Side-chain replacements in a nanobody against a Spo0E family phosphatase

The target is a Spo0E family sporulation regulatory protein-aspartic acid phosphatase from Metabacillus.

Target sequence: MNSSISRYSNEKTELINRISSHKNELIAIGLAKGLNHPLTISQSQKLDKLILQYQKLMGMDHETSDQ

Starting nanobody, numbered sequentially along the chain: QVQLVESGGGLVQAGGSLRLSCAASESISNYDVVGWFRQAPGPEREFVATIFTDTGVLYYRNSVKGRFTISRDNAKNTVYLQMNNMKPEDTAVYYCAALRVLLGRRTRFKWYWGQGTQVTVSS

Predicted starting complex, target first:
Amino acid sequence: MNSSISRYSNEKTELINRISSHKNELIAIGLAKGLNHPLTISQSQKLDKLILQYQKLMGMDHETSDQ
Amino acid sequence: QVQLVESGGGLVQAGGSLRLSCAASESISNYDVVGWFRQAPGPEREFVATIFTDTGVLYYRNSVKGRFTISRDNAKNTVYLQMNNMKPEDTAVYYCAALRVLLGRRTRFKWYWGQGTQVTVSS
Repeated sequence: MNSSISRYSNEKTELINRISSHKNELIAIGLAKGLNHPLTISQSQKLDKLILQYQKLMGMDHETSDQ
Repeated sequence: QVQLVESGGGLVQAGGSLRLSCAASESISNYDVVGWFRQAPGPEREFVATIFTDTGVLYYRNSVKGRFTISRDNAKNTVYLQMNNMKPEDTAVYYCAALRVLLGRRTRFKWYWGQGTQVTVSS
């Protein structure tokens, strides 16, 4: 009956886990390479994209042109 | 914001051991990483050992692996650094640190620091 709610909950959980994993990887790279290293910057940008996906799923995305 | 208070620093002979404690004013699980950094005269502050609070994964600077052990006691909101087989190059001010990764349009790192405790290793 509520397969759409179950799928939504699974998508949310999967995004949370991916965000957590990428966050931990970003921290580890930053500790090893420094904050200004290209790998650290690249990983930070990947995390920013995952956060945007999460915000859109939760209806928290705010459309602004300030960035 | 979390307050972090270090203790346990002092003077130790080379080859000796010392244990640092860091008392946090709130749950350390509220932060993404907790751990220890150090600063000797001249060089910038460097990481020593960290705990990833969600996974429990430990991360060490290569020069301290096998000699230093980081641990935590969640009930006491306390992080420890056991330092064994100490060397003169371990001489530094040791800082307890907590990291919160601020998520949003751009990912940002927010660091919280204690006041530091002096560790001196005599030859």

All structures here are computed, so every effect on binding is a prediction and none is a measurement.

The first variant combines D54->N in the nanobody's CDR2 loop with R105->P in CDR3, and the modelled interaction gets weaker. D54 starts out hydrogen bonded to the target's S20 and N24, while R105 only grazes the target's D48, D66 and Q67. The variant has no reliable pose, so its contacts are unknown. Asparagine removes a charge and changes the hydrogen bonding options, and proline restricts the backbone, so either could be responsible. The starting sequence remains the working design.

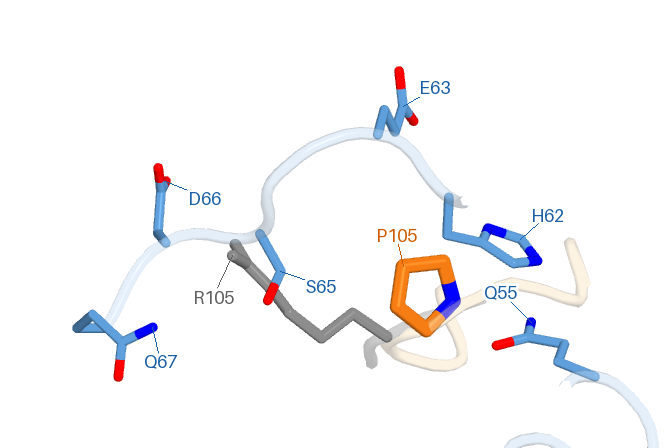
R105->P near the target's Q55, D66 and Q67, with the old side chain in gray, the new one in orange and target residues in blue. The close-ups each come from a single predicted structure, whose polar contacts are dashed; some don't hold up in repeat predictions, and the text doesn't count them.

With Y59->P in CDR2 and G104->V in CDR3, the predicted interaction is about the same. Y59 rests against the target's L31, and G104 brushes its I51 and Q55. Neither new residue keeps a steady contact, which suggests that these contacts are dispensable here, although opposing effects could be cancelling. Neither replacement is kept.

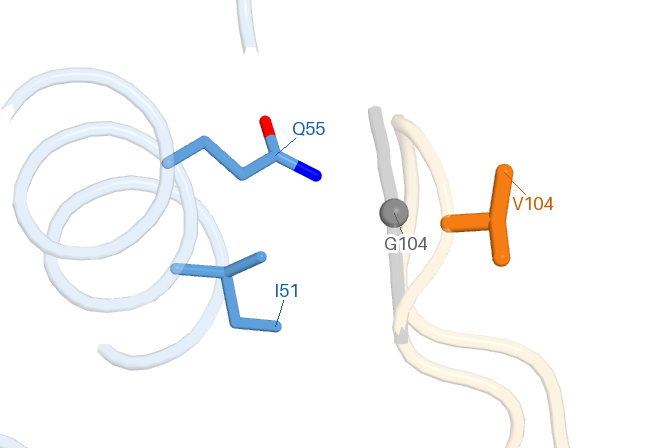
G104->V beside the target's I51 and Q55.

Next come R105->N and W111->F, both in CDR3, and the modelled interaction gets stronger. The shorter, neutral N105 still skims the target's D48 but no longer reaches D66 or Q67. F111 lightly touches the target's L35, where the tryptophan had no steady contact, and the nanobody's T50 now sits against the target's L31. Slightly better nonpolar packing may be the reason, but the credit cannot be divided between the replacements. Both enter the working design.

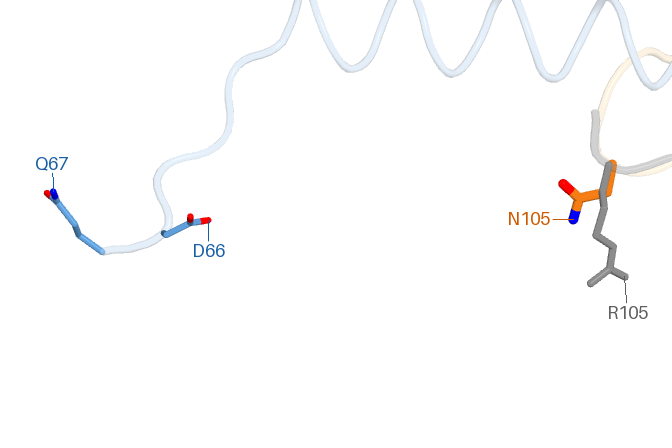
R105->N with the target's D66 and Q67.

Pairing V101->I with L103->V in CDR3 makes the nanobody much less likely to bind, by the model. In the working design, V101 lies against the target's K23 and I27, and L103 against its L47 and I51. The variant finds no dependable pose. Both replacements stay hydrophobic, but one adds a carbon and the other removes one and moves the branch closer to the backbone. Shape may therefore matter as much as hydrophobicity along this stretch. The pair is dropped.

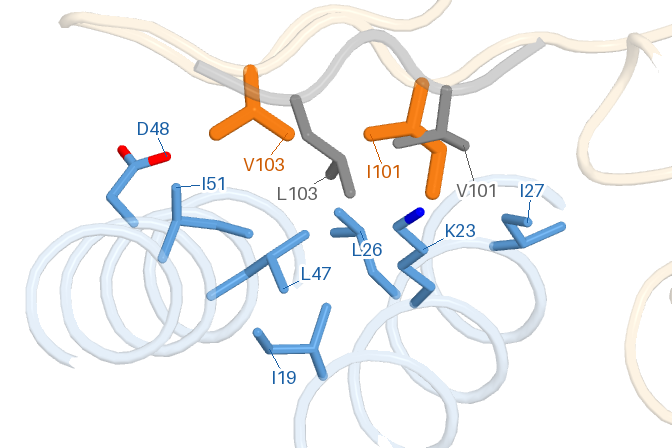
V101->I and L103->V among the target's K23, I27, L47 and I51.

F52->L, alone in CDR2, weakens the modelled interaction. The phenylalanine ring covers the target's N24, I27 and A28. Leucine retains N24 and I27 but lets go of A28, and the nanobody's L99 also loses touch with I27. A broad, flat ring seems to cover this helix surface better than a smaller branched chain, and F52 stays.

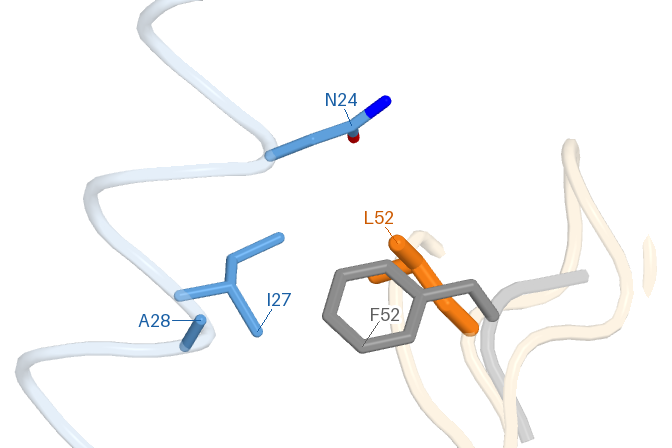
F52->L against the target's N24, I27 and A28.

When F52->L is joined by T107->K in CDR3, the predicted interaction is again weaker than the working design's. L52 now reaches only the target's N24. T107 had leaned on the target's L47 and hydrogen bonded to its D48, including through the backbone, whereas K107 holds no steady contact. The nanobody's R108 picks up a salt bridge to D48 and a hydrogen bond to the target's S44, but D54 loses its bond to N24 and L99 leaves I27. Since F52->L is unfavorable by itself, the lysine's share is unclear. Neither is adopted.

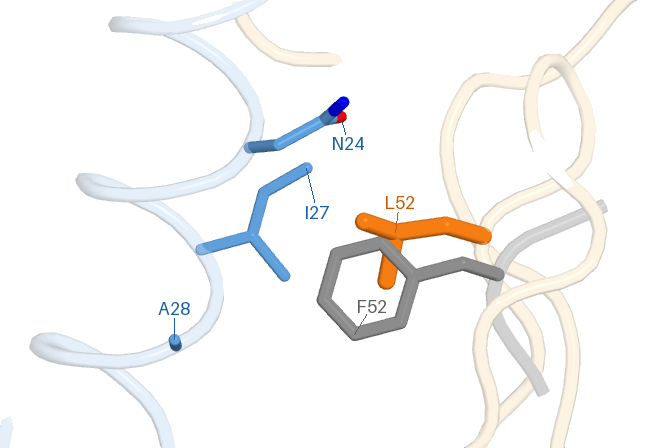
F52->L with the target's N24, I27 and A28.

Combining F52->L with T55->S, also in CDR2, leaves the nanobody less likely to bind, by the model. Leucine again touches only the target's N24, and serine gives up the threonine's faint contact with that residue. The nanobody's F111 settles onto the target's L35, but the D54 bond to N24 and the L99 contact with I27 both disappear. The missing ring could account for the result without any effect from serine. The working design is unchanged.

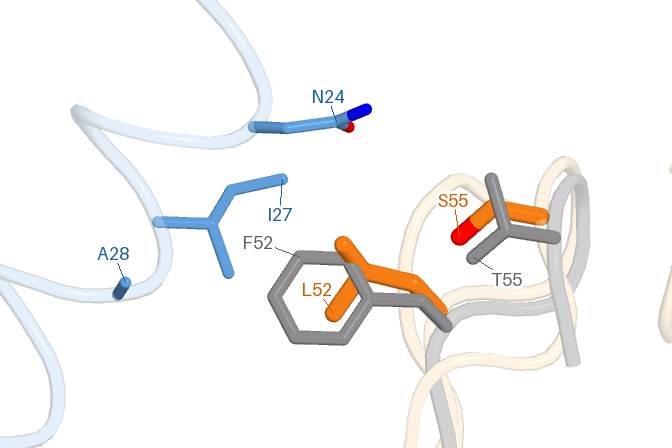
F52->L and T55->S near the target's N24, I27 and A28.

The modelled interaction gets weaker with Y59->F in CDR2 and V101->I in CDR3. F59 meets the target's A28 and L31 just as the tyrosine does in the working design, and I101 keeps the valine's partners, K23 and I27. The nanobody's F109 even adds a contact with the target's T40. These contacts do not explain the decline. V101->I has now appeared in two unfavorable variants, though never alone, and this pair is set aside.

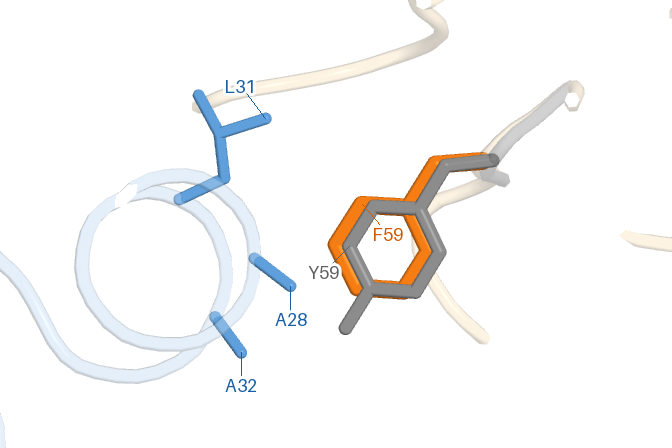
Y59->F beside the target's A28, L31 and A32.

T107->P in CDR3, on its own, strengthens the modelled interaction. The threonine's contact with the target's L47 and its hydrogen bonds to D48 give way to a proline nestled against L26, L35 and S44. The wider interface shifts too. The nanobody's F109 gains the target's G30 and L31, and T55 forms a hydrogen bond to N24, while T50 and Y59 release L31 and L99 releases I27. Proline's compact nonpolar ring plausibly suits the leucine-rich patch, and its restricted backbone may steady the loop. P107 joins the working design.

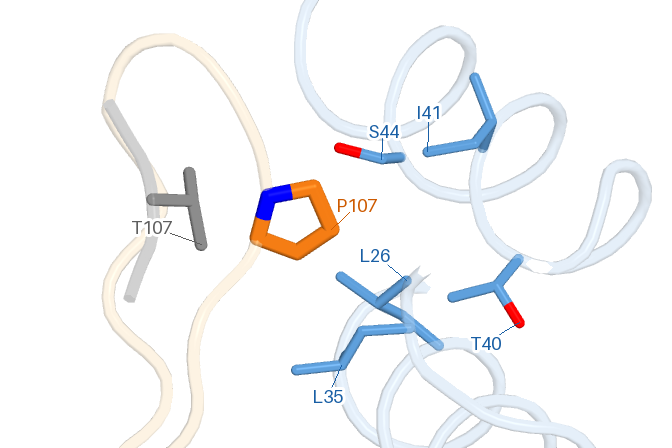
T107->P near the target's L26, L35, T40, I41 and S44, with the old nanobody laid onto the new pose.

N105->R restores the original arginine, this time alongside R108->E in CDR3, and the modelled interaction gets far weaker. In the working design, N105 has no steady contact and R108 only grazes the target's L35. The variant yields no trustworthy pose, and those sparse contacts do not account for so large a loss. Reversing the charge at 108 could disturb the loop or be unfavorable near the target's acidic D48, but the returning arginine may also contribute. Both are discarded.

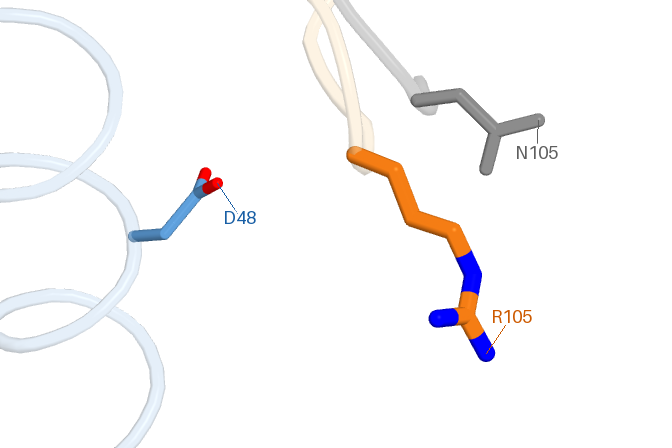
N105->R near the target's D48.

In CDR1, I28->T together with V33->G makes the nanobody more likely to bind, by the model. Position 28 has no steady target contact before or after, and glycine gives up the valine's contact with the target's I27. However, the nanobody's L99 returns to I27, and P107 extends to the target's I41. Removing the valine may leave room for CDR3 to settle, though an indirect effect of the threonine cannot be excluded. The working design takes both.

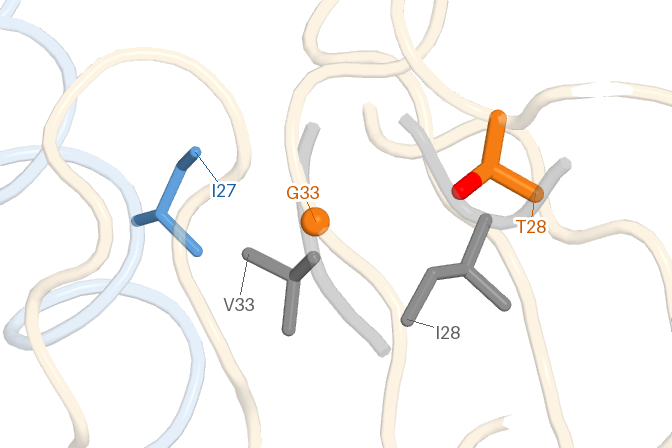
V33->G and I28->T in the nanobody, shown with the target's I27.

A variant carrying T55->S in CDR2 and V101->W in CDR3 has a much weaker predicted interaction. By now T55 rests on the target's S20 and hydrogen bonds to N24, while V101 still lies against K23 and I27. No reliable pose emerges after the change. Tryptophan may be too bulky for the valine's space, and serine lacks the threonine's methyl group, but their effects cannot be separated. Neither is carried forward.

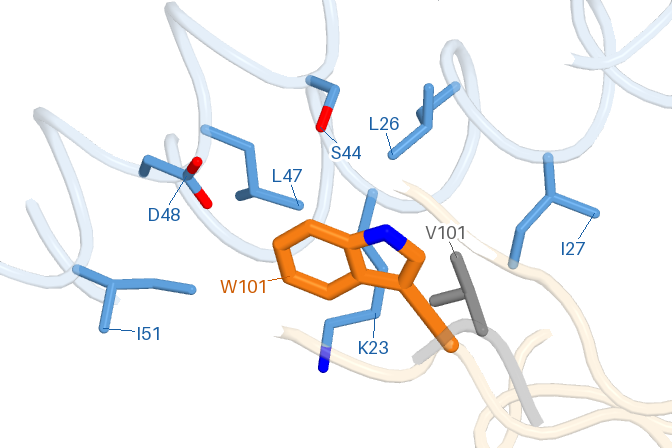
V101->W among the target's K23, L26, I27 and L47.

With T55->A alone, the modelled interaction weakens sharply. Alanine has no hydroxyl to offer the target's N24 and also loses the contact with S20. The neighboring D54 loses its own hydrogen bond to N24. New packing appears, with the nanobody's D32, F52 and D54 meeting the target's I27, A28 and S20 respectively, but it does not compensate. This suggests that the polar contacts around N24 are important in the current pose, and T55 is retained.

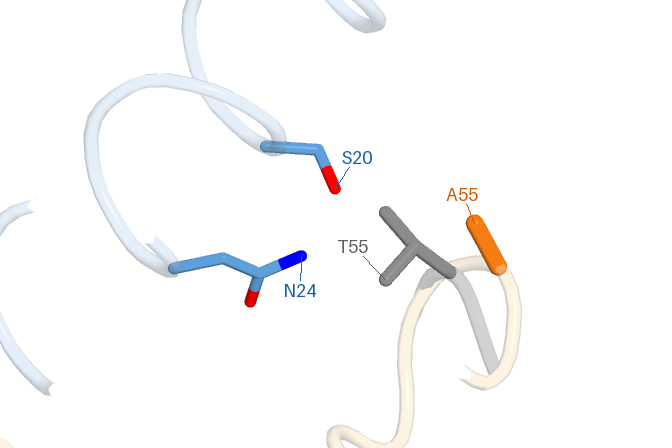
T55->A beside the target's S20 and N24.

The nanobody becomes less likely to bind, by the model, with L99->Y in CDR3. Tyrosine keeps the leucine's contact with the target's I27, and the nanobody's T50 and F52 gain L31 and A28 respectively. However, P107 comes away from the target's L35 and I41. The larger ring may push CDR3 out of its preferred seat, so L99 stays.

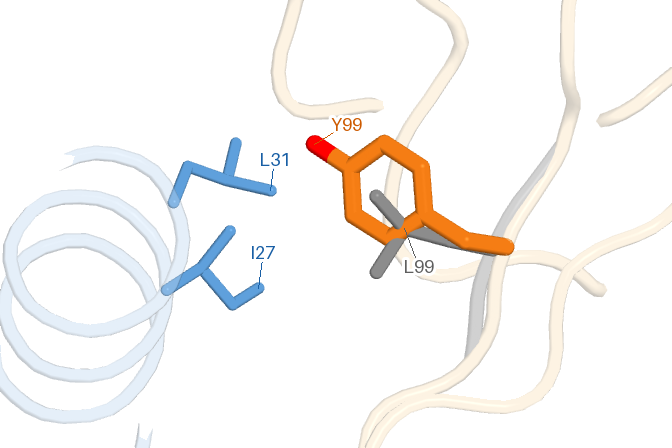
L99->Y next to the target's I27 and L31.

Applied to the current working design, F52->L makes the modelled interaction far weaker. Leucine touches the target's N24 and I27, just as phenylalanine does, so the visible losses lie elsewhere. The nanobody's D54 loses its salt bridge to the target's K23 and its hydrogen bond to N24, and V101 separates from K23. The ring appears to help position its neighbors as well as cover the helix, and it is kept.

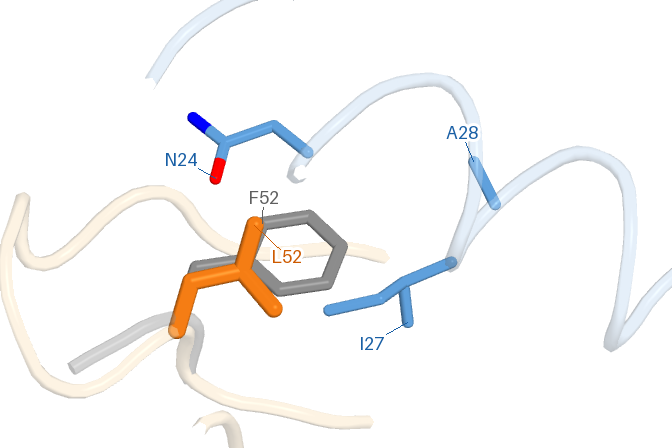
F52->L facing the target's N24, I27 and A28.

Y59->F by itself leaves the predicted interaction essentially unchanged. Either ring rests on the target's A28, and the nanobody's F52 picks up A28 as well. The tyrosine hydroxyl seems to contribute little, which points tentatively to V101->I as the cause of the earlier paired loss, although the surrounding design has since changed. Y59 remains.

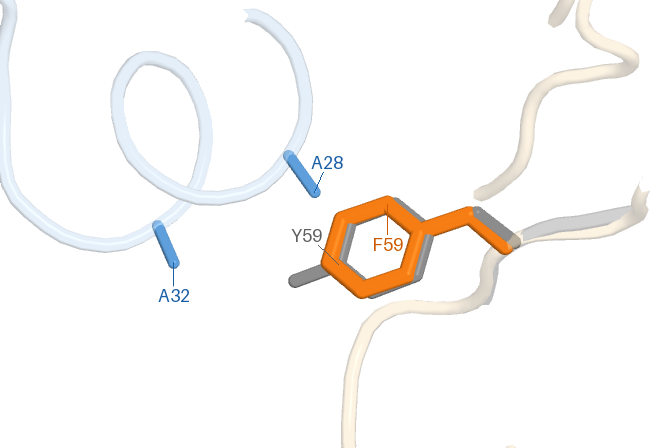
Y59->F beside the target's A28 and A32.

The best design overall carries I28->T, V33->G, R105->N, T107->P and W111->F. Its modelled interaction is far stronger than that of the starting nanobody, though the predicted interface is only moderately certain.

Final sequence: QVQLVESGGGLVQAGGSLRLSCAASESTSNYDGVGWFRQAPGPEREFVATIFTDTGVLYYRNSVKGRFTISRDNAKNTVYLQMNNMKPEDTAVYYCAALRVLLGNRPRFKFYWGQGTQVTVSS

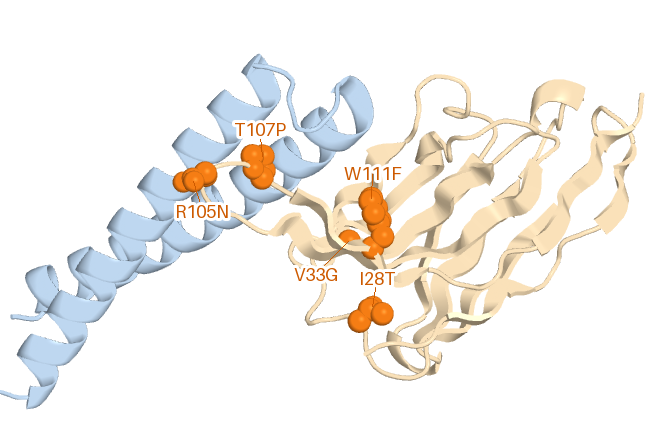
The whole final complex, with the target in pale blue, the nanobody in pale orange and side chains that differ from the start as orange spheres.

On this target, the predictions favor polar partners for S20, K23 and N24 alongside closely fitted nonpolar packing. At the polar end, the nanobody's acidic D32 and D54 pair with K23, D54 hydrogen bonds to S20 and N24, and the hydroxyl-bearing T55 also bonds to N24. Beside them, an aromatic ring at 52 is preferred over N24 and I27.

For the nonpolar surface, the predictions favor modestly sized aliphatic side chains, with the nanobody's L99 and V101 on the target's I27 and L103 on its L47. Proline at 107 fits against the target's L26, L35, I41 and S44, and is preferred to a threonine that hydrogen bonds to D48. The nanobody's F109 spans the target's I27, G30, L31 and L35, while framework residues F37 and F47 cover L31. Position 59 appears tolerant, and glycine at 33 is favored together with threonine at 28.

The clearest things to avoid, by the model, are leucine at 52, alanine at 55 and tyrosine at 99. Enlarging V101, shortening L103, neutralizing D54 and making position 108 acidic also look risky, though each was seen only alongside another replacement.